A minibinder for a viral DnaA C-terminal domain protein

A phenylalanine on one of the target's helices sits among the aromatic side chains of the starting binder, with nonpolar, polar and charged residues around it. The target is the chromosomal replication initiator DnaA C-terminal domain-containing protein from Prokaryotic dsDNA virus sp., and the binder is an 81-residue helical minibinder. All structures here are modeled, and every effect on binding is a prediction drawn from them, not a measurement.

Target sequence: MIQKEINKIKFIAEQYLDIPLGSIDGEKRTRDISLARMVVGAFIICDLDISIGKACKLLNRDRTSFYFYQKKYKEYMSDCKIYPEYIELYNFIHDTYMNDQKSLLKDANTKNWLYKLETVKNHQKIIDRKMKQIEKEAKMLGI

Starting binder: SREAHRNLSMKETVVLFFSIWSRFSLATGGAADNEVQRIYVAFKERYKATGDRAAAFDEMVRVLDRLAARYGLEEILNRIL

Computed backbone of the complex, before any changes:
Amino acid sequence: MIQKEINKIKFIAEQYLDIPLGSIDGEKRTRDISLARMVVGAFIICDLDISIGKACKLLNRDRTSFYFYQKKYKEYMSDCKIYPEYIELYNFIHDTYMNDQKSLLKDANTKNWLYKLETVKNHQKIIDRKMKQIEKEAKMLGI
Amino acid sequence: SREAHRNLSMKETVVLFFSIWSRFSLATGGAADNEVQRIYVAFKERYKATGDRAAAFDEMVRVLDRLAARYGLEEILNRIL
Repeated sequence: MIQKEINKIKFIAEQYLDIPLGSIDGEKRTRDISLARMVVGAFIICDLDISIGKACKLLNRDRTSFYFYQKKYKEYMSDCKIYPEYIELYNFIHDTYMNDQKSLLKDANTKNWLYKLETVKNHQKIIDRKMKQIEKEAKMLGI
Repeated sequence: SREAHRNLSMKETVVLFFSIWSRFSLATGGAADNEVQRIYVAFKERYKATGDRAAAFDEMVRVLDRLAARYGLEEILNRIL
């Protein structure tokens, strides 16, 4: 399941930069591809808090790459003037991914709430039928 | 609405598509992921070839509708679009 989330995060970065799908996994080191790798690598270990050991397997990159991504994350996030495009891409990935996670959670909570509401409505219908029958019996008895 | 989505920027289109992909992935256990991704790639290729994002988007929506019908996801797709 985590690999699917990583694949989606790579997609966001590649489409933001308008580079071919799969560029992050390839061998090319153009400016935009290198930027995408740094940001995705940093997001995975710094924001998603995935261990470097696990991240190495998920992105098929060595540990040295992730130490570099971590170092650059600290450098570029400390001062928005150093590499503004890094921060812009990082924020786009963060906002896109996190807003979707919030929306999914909201959808699940809404479904659970609707289930609870329907359950209560059904119980009320049962109570109402029972009350109607009791009132009918009282009339038959003259009390 | 579908009509309002025809005029989105490319960055906004990525966000919309990610929302669709995420929900289709959850509902199908990932079974449709490759097809969903290919649908987006085809959209980008059509847009690149014609320069007409709205037309490419309309075709993407038609293909997404067919995919949704195969997996029973029409309600999910219509809620997003």

At the outset, the binder's helix 2 runs across the target's Lys8, Phe11, Ile12 and Phe92 and reaches its acidic Asp100 and Asp107. Helix 3 meets the target's Phe11, Gln15, Asp18 and Leu21. Each round makes one or more swaps in the parent sequence, the best design so far, and is compared with it.

Introducing N34D in round 1 leaves the binder's predicted affinity about the same. Neither asparagine nor aspartate at this helix 3 position makes a lasting contact with the target, so the new charge presumably has little to act on. The parent sequence stays.

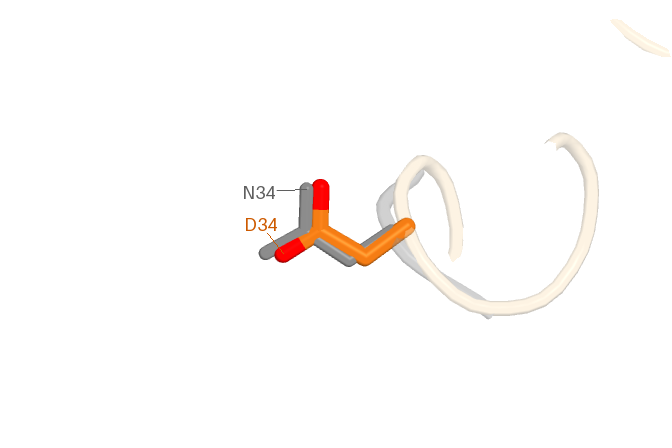
N34D, with no target residue near enough to draw; close-ups show the old side chain in gray, the new one in orange and target residues in blue. These views use one predicted model apiece and draw its polar contacts as dashes; some don't hold up in repeat predictions, and the text doesn't count them.

With W21E in round 2, predicted affinity falls. The binder's Trp21, on helix 2, lies against the target's Lys8 and Phe11, whereas glutamate only grazes Phe11. The binder's Gln37 picks up a contact with that ring, but a small, charged side chain is probably a poor replacement for a broad aromatic face. The swap is dropped.

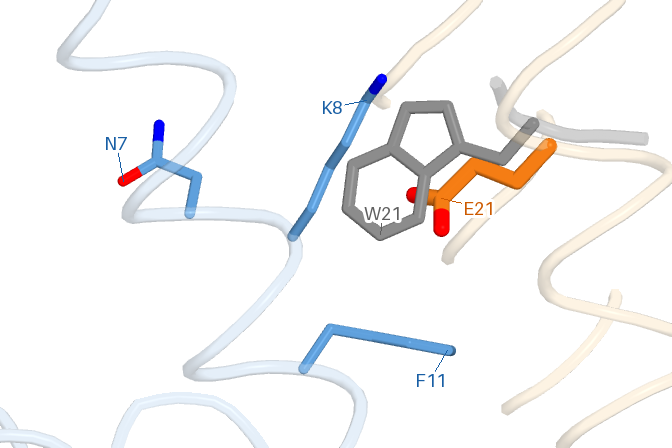
W21E with the target's Asn7, Lys8 and Phe11.

Round 3, R23A, is predicted to underperform the parent sequence by a wide margin. From helix 2, the binder's Arg23 forms salt bridges with the target's Asp100 and Asp107, hydrogen bonds to Ser103 and rests against Leu104. Alanine keeps none of this and the binder shifts its pose, which suggests that the arginine anchors it. Arg23 stays.

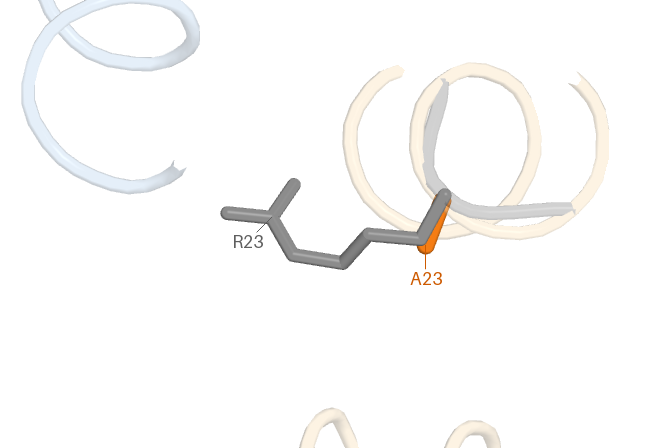
R23A, with the old binder laid onto the new pose and no target residue near enough to draw.

For S22W in round 4, the forecast is a steep decline in affinity. The binder's Ser22, also on helix 2, hydrogen bonds to the target's Asp100. With tryptophan there, the complex cannot be modeled with confidence, so the new contacts are unknown. A plausible reading is that the large ring does not fit where a small hydroxyl does. The swap is discarded.

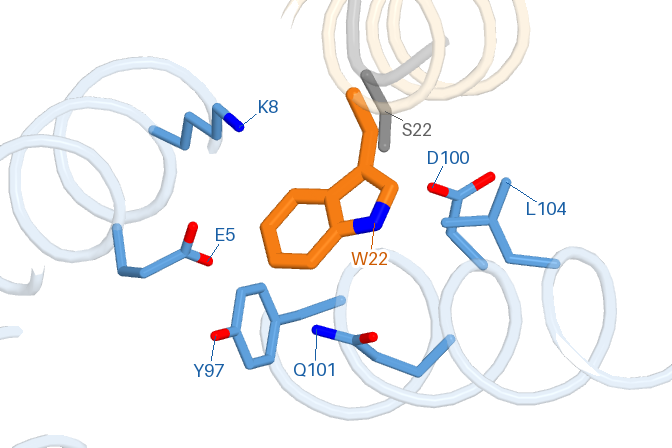
S22W with the target's Glu5, Lys8, Tyr97, Asp100, Gln101 and Leu104.

Y40F, in round 5, is likely an improvement. On helix 3, the binder's Tyr40 touches the target's Phe11 and Gln15, while phenylalanine keeps only Phe11. Elsewhere, binder Phe18 gains target Phe11 but loses Tyr97, binder Trp21 reaches target Asn7, and binder Arg23 loses its bridge to Asp107. Removing the hydroxyl may suit the nonpolar surroundings of Phe11, though these mixed changes do not settle the cause. This design becomes the parent sequence.

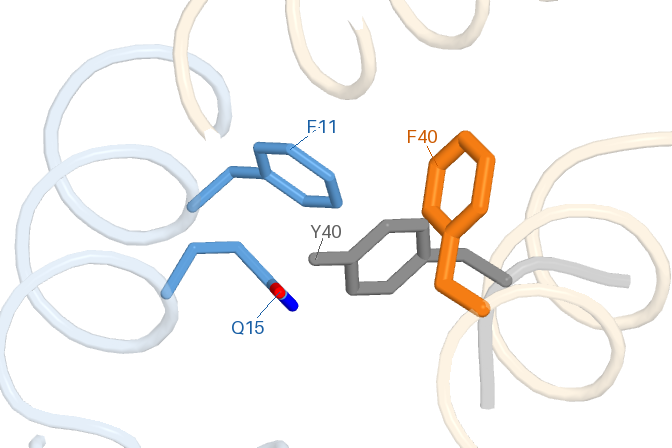
Y40F with the target's Phe11 and Gln15.

Introducing F18Y+R79K in round 6 keeps predicted affinity roughly level. At binder position 18 on helix 2, tyrosine retains phenylalanine's contacts with the target's Lys8, Ile12, Thr96 and Asp100 but gives up Phe11. On helix 5, Lys79 forms a salt bridge with the target's Asp107, which Arg79 does not hold in this parent sequence, and binder Arg23 regains its own. The swaps could each be neutral or could offset one another. Neither is kept.

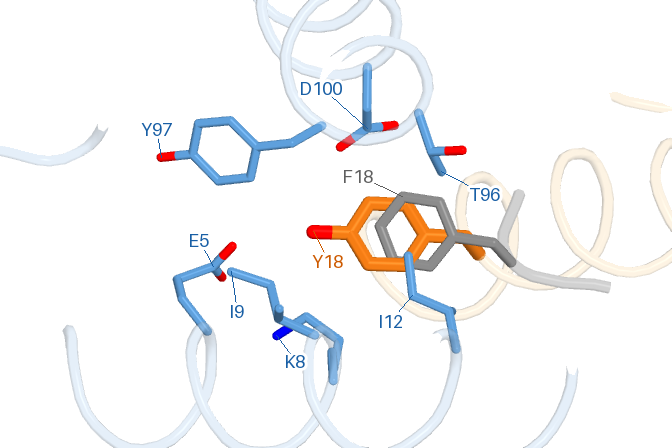
F18Y with the target's Glu5, Lys8, Ile9, Ile12, Thr96, Tyr97 and Asp100.

With F18E in round 7, computed affinity drops. Glutamate reaches the same target residues as the tyrosine did, again missing Phe11, but it puts a negative charge close to the target's Asp100. Repulsion and the loss of a ring against Ile12 probably outweigh the new contacts nearby, such as a hydrogen bond from binder Ser22 to target Lys8. Phe18 stays.

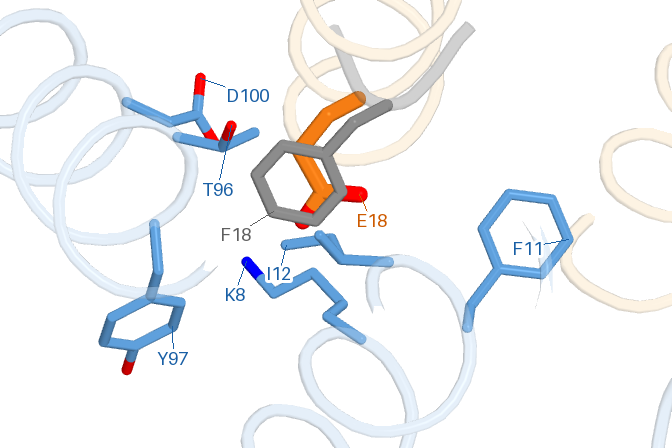
F18E with the target's Lys8, Phe11, Ile12, Thr96, Tyr97 and Asp100.

Round 8, Q37F, comes out far behind the parent sequence in predicted binding. The binder's Gln37, on helix 3, touches both Phe11 and Leu21 of the target, and phenylalanine touches only Phe11. Binder Lys11 also trades its contact with target Phe92 for a hydrogen bond to Tyr16. A rigid ring may fit here less well than a flexible chain, but the contacts hardly account for so large a loss. The swap is dropped.

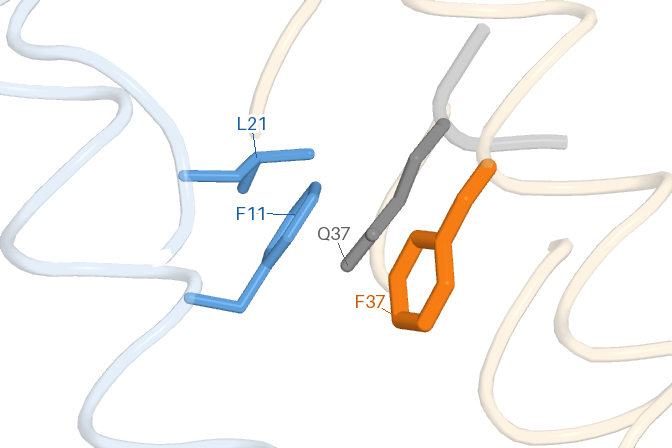
Q37F with the target's Phe11 and Leu21.

For V36A in round 9, the predicted affinity shows no real departure from the parent sequence. Neither side chain engages the target from this spot on helix 3. Some contacts rearrange elsewhere, with binder Phe40 gaining target Gln15 and binder Phe18 losing target Phe11, to no apparent net effect. Val36 stays.

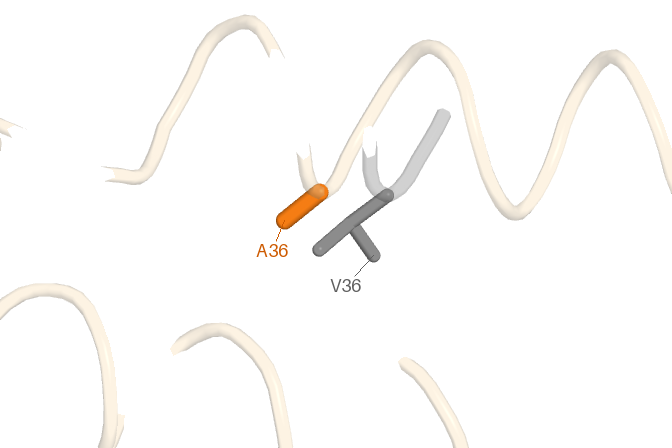
V36A, with no target residue near enough to draw.

V15L, in round 10, is likely a major setback. The binder's Val15, on helix 2, sits against the target's Phe92, while the longer leucine meets Thr96 instead. Binder Val14, Phe18 and Trp21 also lose their respective contacts with the target's Gln15, Phe11 and Asn7. The extra length may disturb how the whole helix seats, despite some gains elsewhere. Valine is retained.

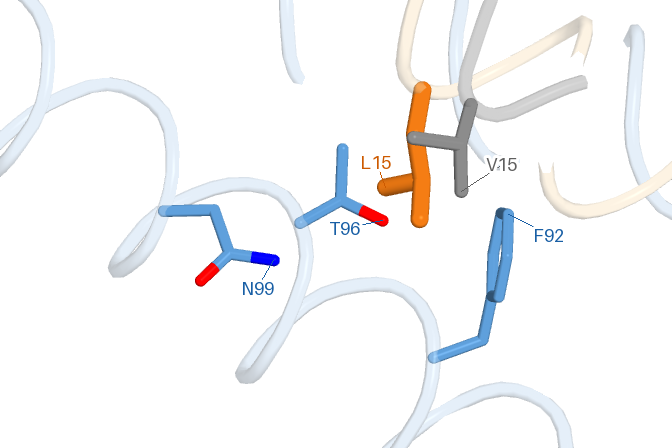
V15L with the target's Phe92, Thr96 and Asn99.

Introducing V14F+S19G in round 11 raises predicted affinity. Both swaps lie on helix 2. The binder's Val14 touches the target's Gln15 and Phe92, and phenylalanine extends that reach to Phe11 and Ile12. Binder position 19 only brushes the target's Asp100, as serine or as glycine. Binder Ser22 gains a hydrogen bond to target Lys8, Arg23 recovers target Asp107, and Phe40 moves from target Phe11 to Gln15. Fuller coverage of the nonpolar patch is an appealing explanation, but neither swap is tested alone. Both enter the parent sequence.

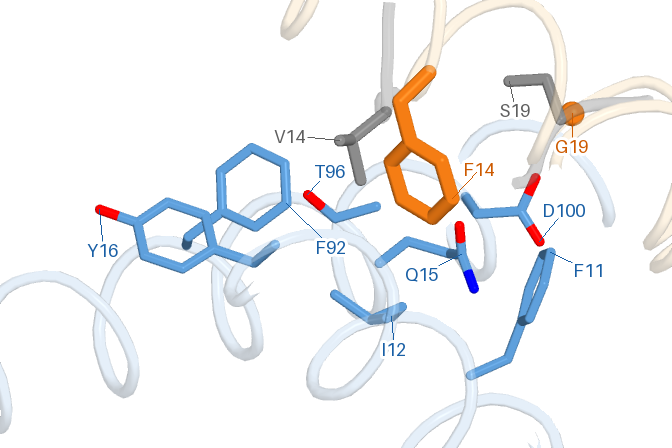
V14F+S19G with the target's Phe11, Ile12, Gln15, Tyr16, Phe92, Thr96 and Asp100.

With R23Y+R79K in round 12, predicted affinity falls sharply. The binder's Tyr23 still touches the target's Leu104 and hydrogen bonds to Asp107 and the backbone of Ser103, but it cannot form arginine's salt bridges to Asp100 and Asp107. Lys79 also lacks the bridge to Asp107 that Arg79 makes in this parent sequence. The loss belongs to the pair, although the earlier R23A result fits the idea that this acidic patch needs a positive charge at binder position 23. Both arginines stay.

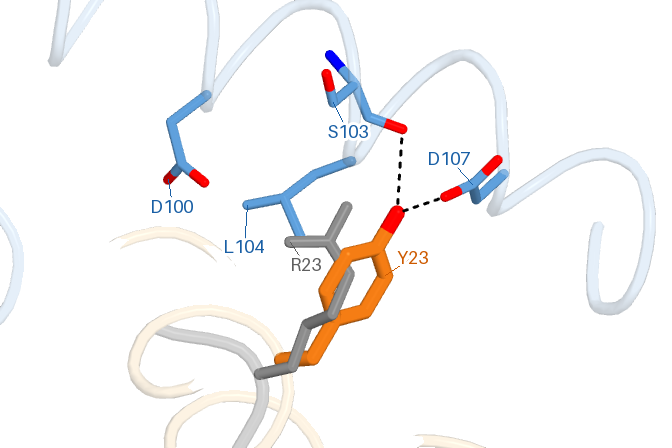
R23Y with the target's Asp100, Ser103, Leu104 and Asp107.

Round 13, W21Y, is predicted to outperform the parent sequence. Tyrosine lies against the target's Lys8 and Phe11 just as tryptophan does, and binder Gln37 regains a contact with target Leu21 that lapsed in round 11. Taken with the glutamate result, this suggests that the position favors an aromatic face and that the smaller ring fits more comfortably. Tyr21 is carried forward.

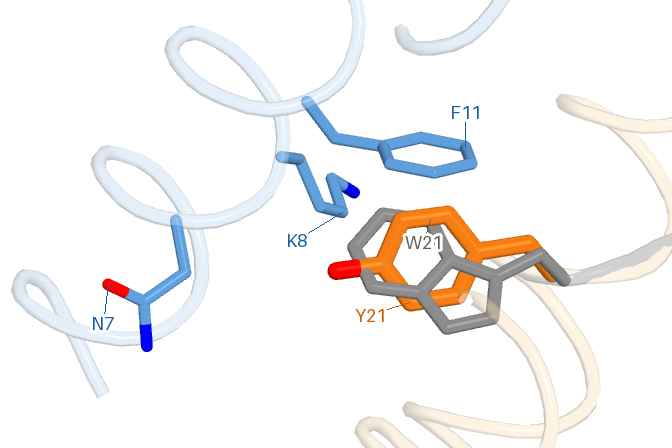
W21Y with the target's Asn7, Lys8 and Phe11.

For G30Q in round 14, the forecast is essentially unchanged affinity. The binder's Gly30, in the loop between helices 2 and 3, skims the target's Lys4. Glutamine makes fuller contact with it, and binder Arg79 bridges to target Asp107. Such contacts at the rim, probably exposed to water, seem to add little. The parent sequence stands.

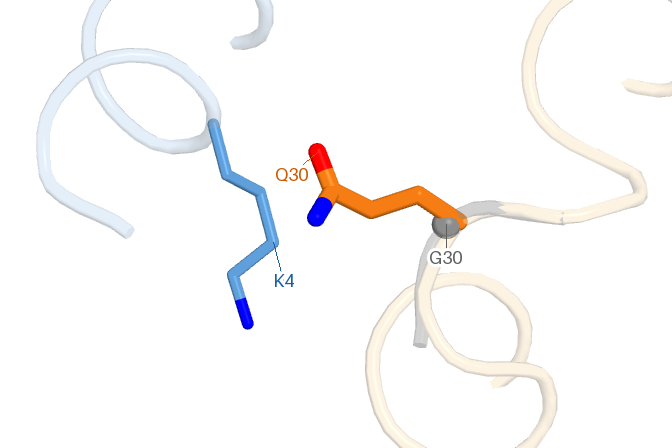
G30Q with the target's Lys4.

F17V, in round 15, is likely a wash. The binder's Phe17, on helix 2, touches the target's Phe11 and valine does not, while binder Val15 also loses target Phe92. Binder Phe40 returns to Phe11, however, and with other rings already around that residue, Phe17 may be dispensable. The swap is not adopted.

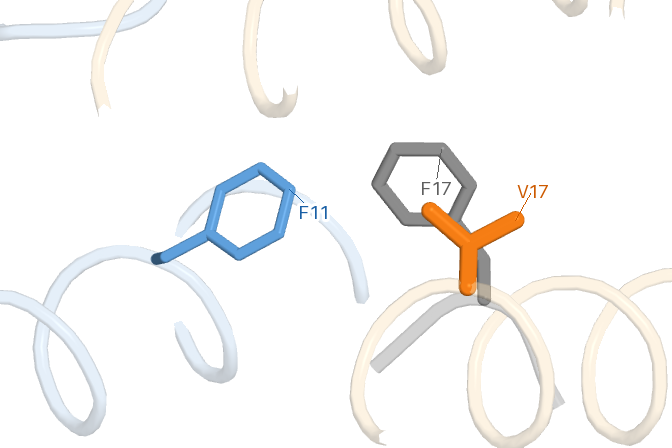
F17V with the target's Phe11.

Introducing D33N in round 16 leaves modeled affinity about where it is. The binder's Asp33, on helix 3, is only marginally in touch with the target's Lys4, and asparagine has no stable contact. Binder Lys44 loses a hydrogen bond to the backbone of target Gln15. Neither interaction appears to count for much, and Asp33 stays.

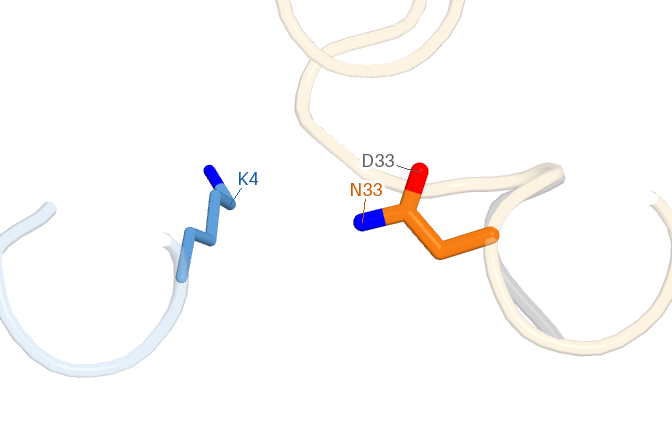
D33N with the target's Lys4.

With K48L in round 17, predicted affinity holds steady. The binder's Lys48, on helix 3, forms a salt bridge with Asp18 in a target loop, and leucine loses it without making a replacement contact. Binder Lys44 pairs with the same aspartate, which may make Lys48 redundant. The parent sequence is unchanged.

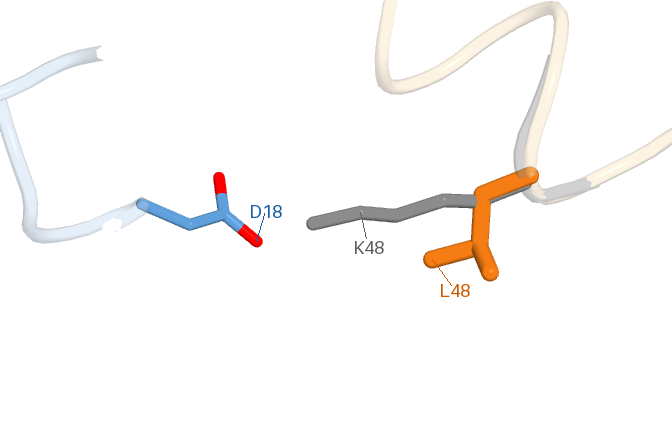
K48L with the target's Asp18.

Round 18, Q37R, roughly matches the parent sequence in predicted binding. Like glutamine, arginine at binder position 37 touches the target's Phe11 and Leu21. Set beside Q37F, this suggests that a flexible chain spanning those residues matters more than the charge at its tip. Gln37 stays.

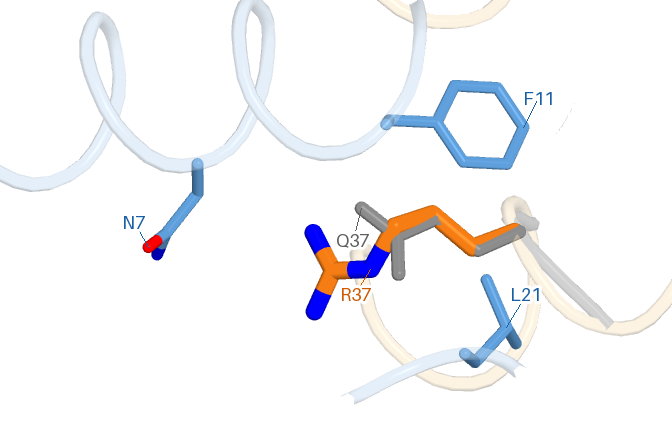
Q37R with the target's Asn7, Phe11 and Leu21.

The best design overall is the one from round 13, which carries V14F+S19G+W21Y+Y40F. It is predicted to bind far better than the starting binder, and its interface is modeled with confidence.

Final binder: SREAHRNLSMKETFVLFFGIYSRFSLATGGAADNEVQRIFVAFKERYKATGDRAAAFDEMVRVLDRLAARYGLEEILNRIL

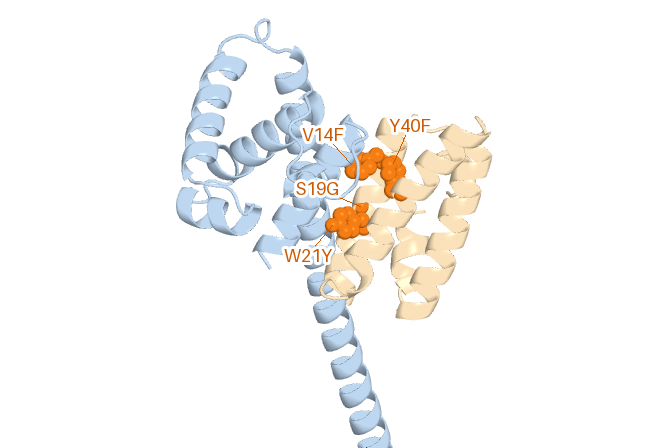
The whole final complex, with the target in pale blue, the binder in pale orange and the side chains that differ from the start as orange spheres.

The predictions favor a binder whose helix 2 covers the target's Phe11, Ile12 and the stem of Lys8 with aromatic rings. That means phenylalanine at binder position 18, with tyrosine tolerated alongside R79K, and tyrosine over tryptophan at 21. Phenylalanine at 14, tested only with glycine at 19, extends the cover across to the target's Phe92, where binder position 15 does much better as valine than as leucine. At the target's Asp100 and Asp107, the models favor arginine at binder position 23 with a small hydrogen-bonding serine at 22. On helix 3 they prefer phenylalanine to tyrosine at 40, and a flexible glutamine or arginine at 37.

The changes predicted to hurt are glutamate at binder position 18 or 21, extra bulk at 15 or 22, a phenylalanine ring at 37 and the removal of Arg23. Binder positions 17, 30, 33, 34, 36 and 48 each accept the swap tried there with little predicted effect, so the models place the main demands on a close nonpolar fit around the target's Phe11 and a positive anchor at its acidic patch.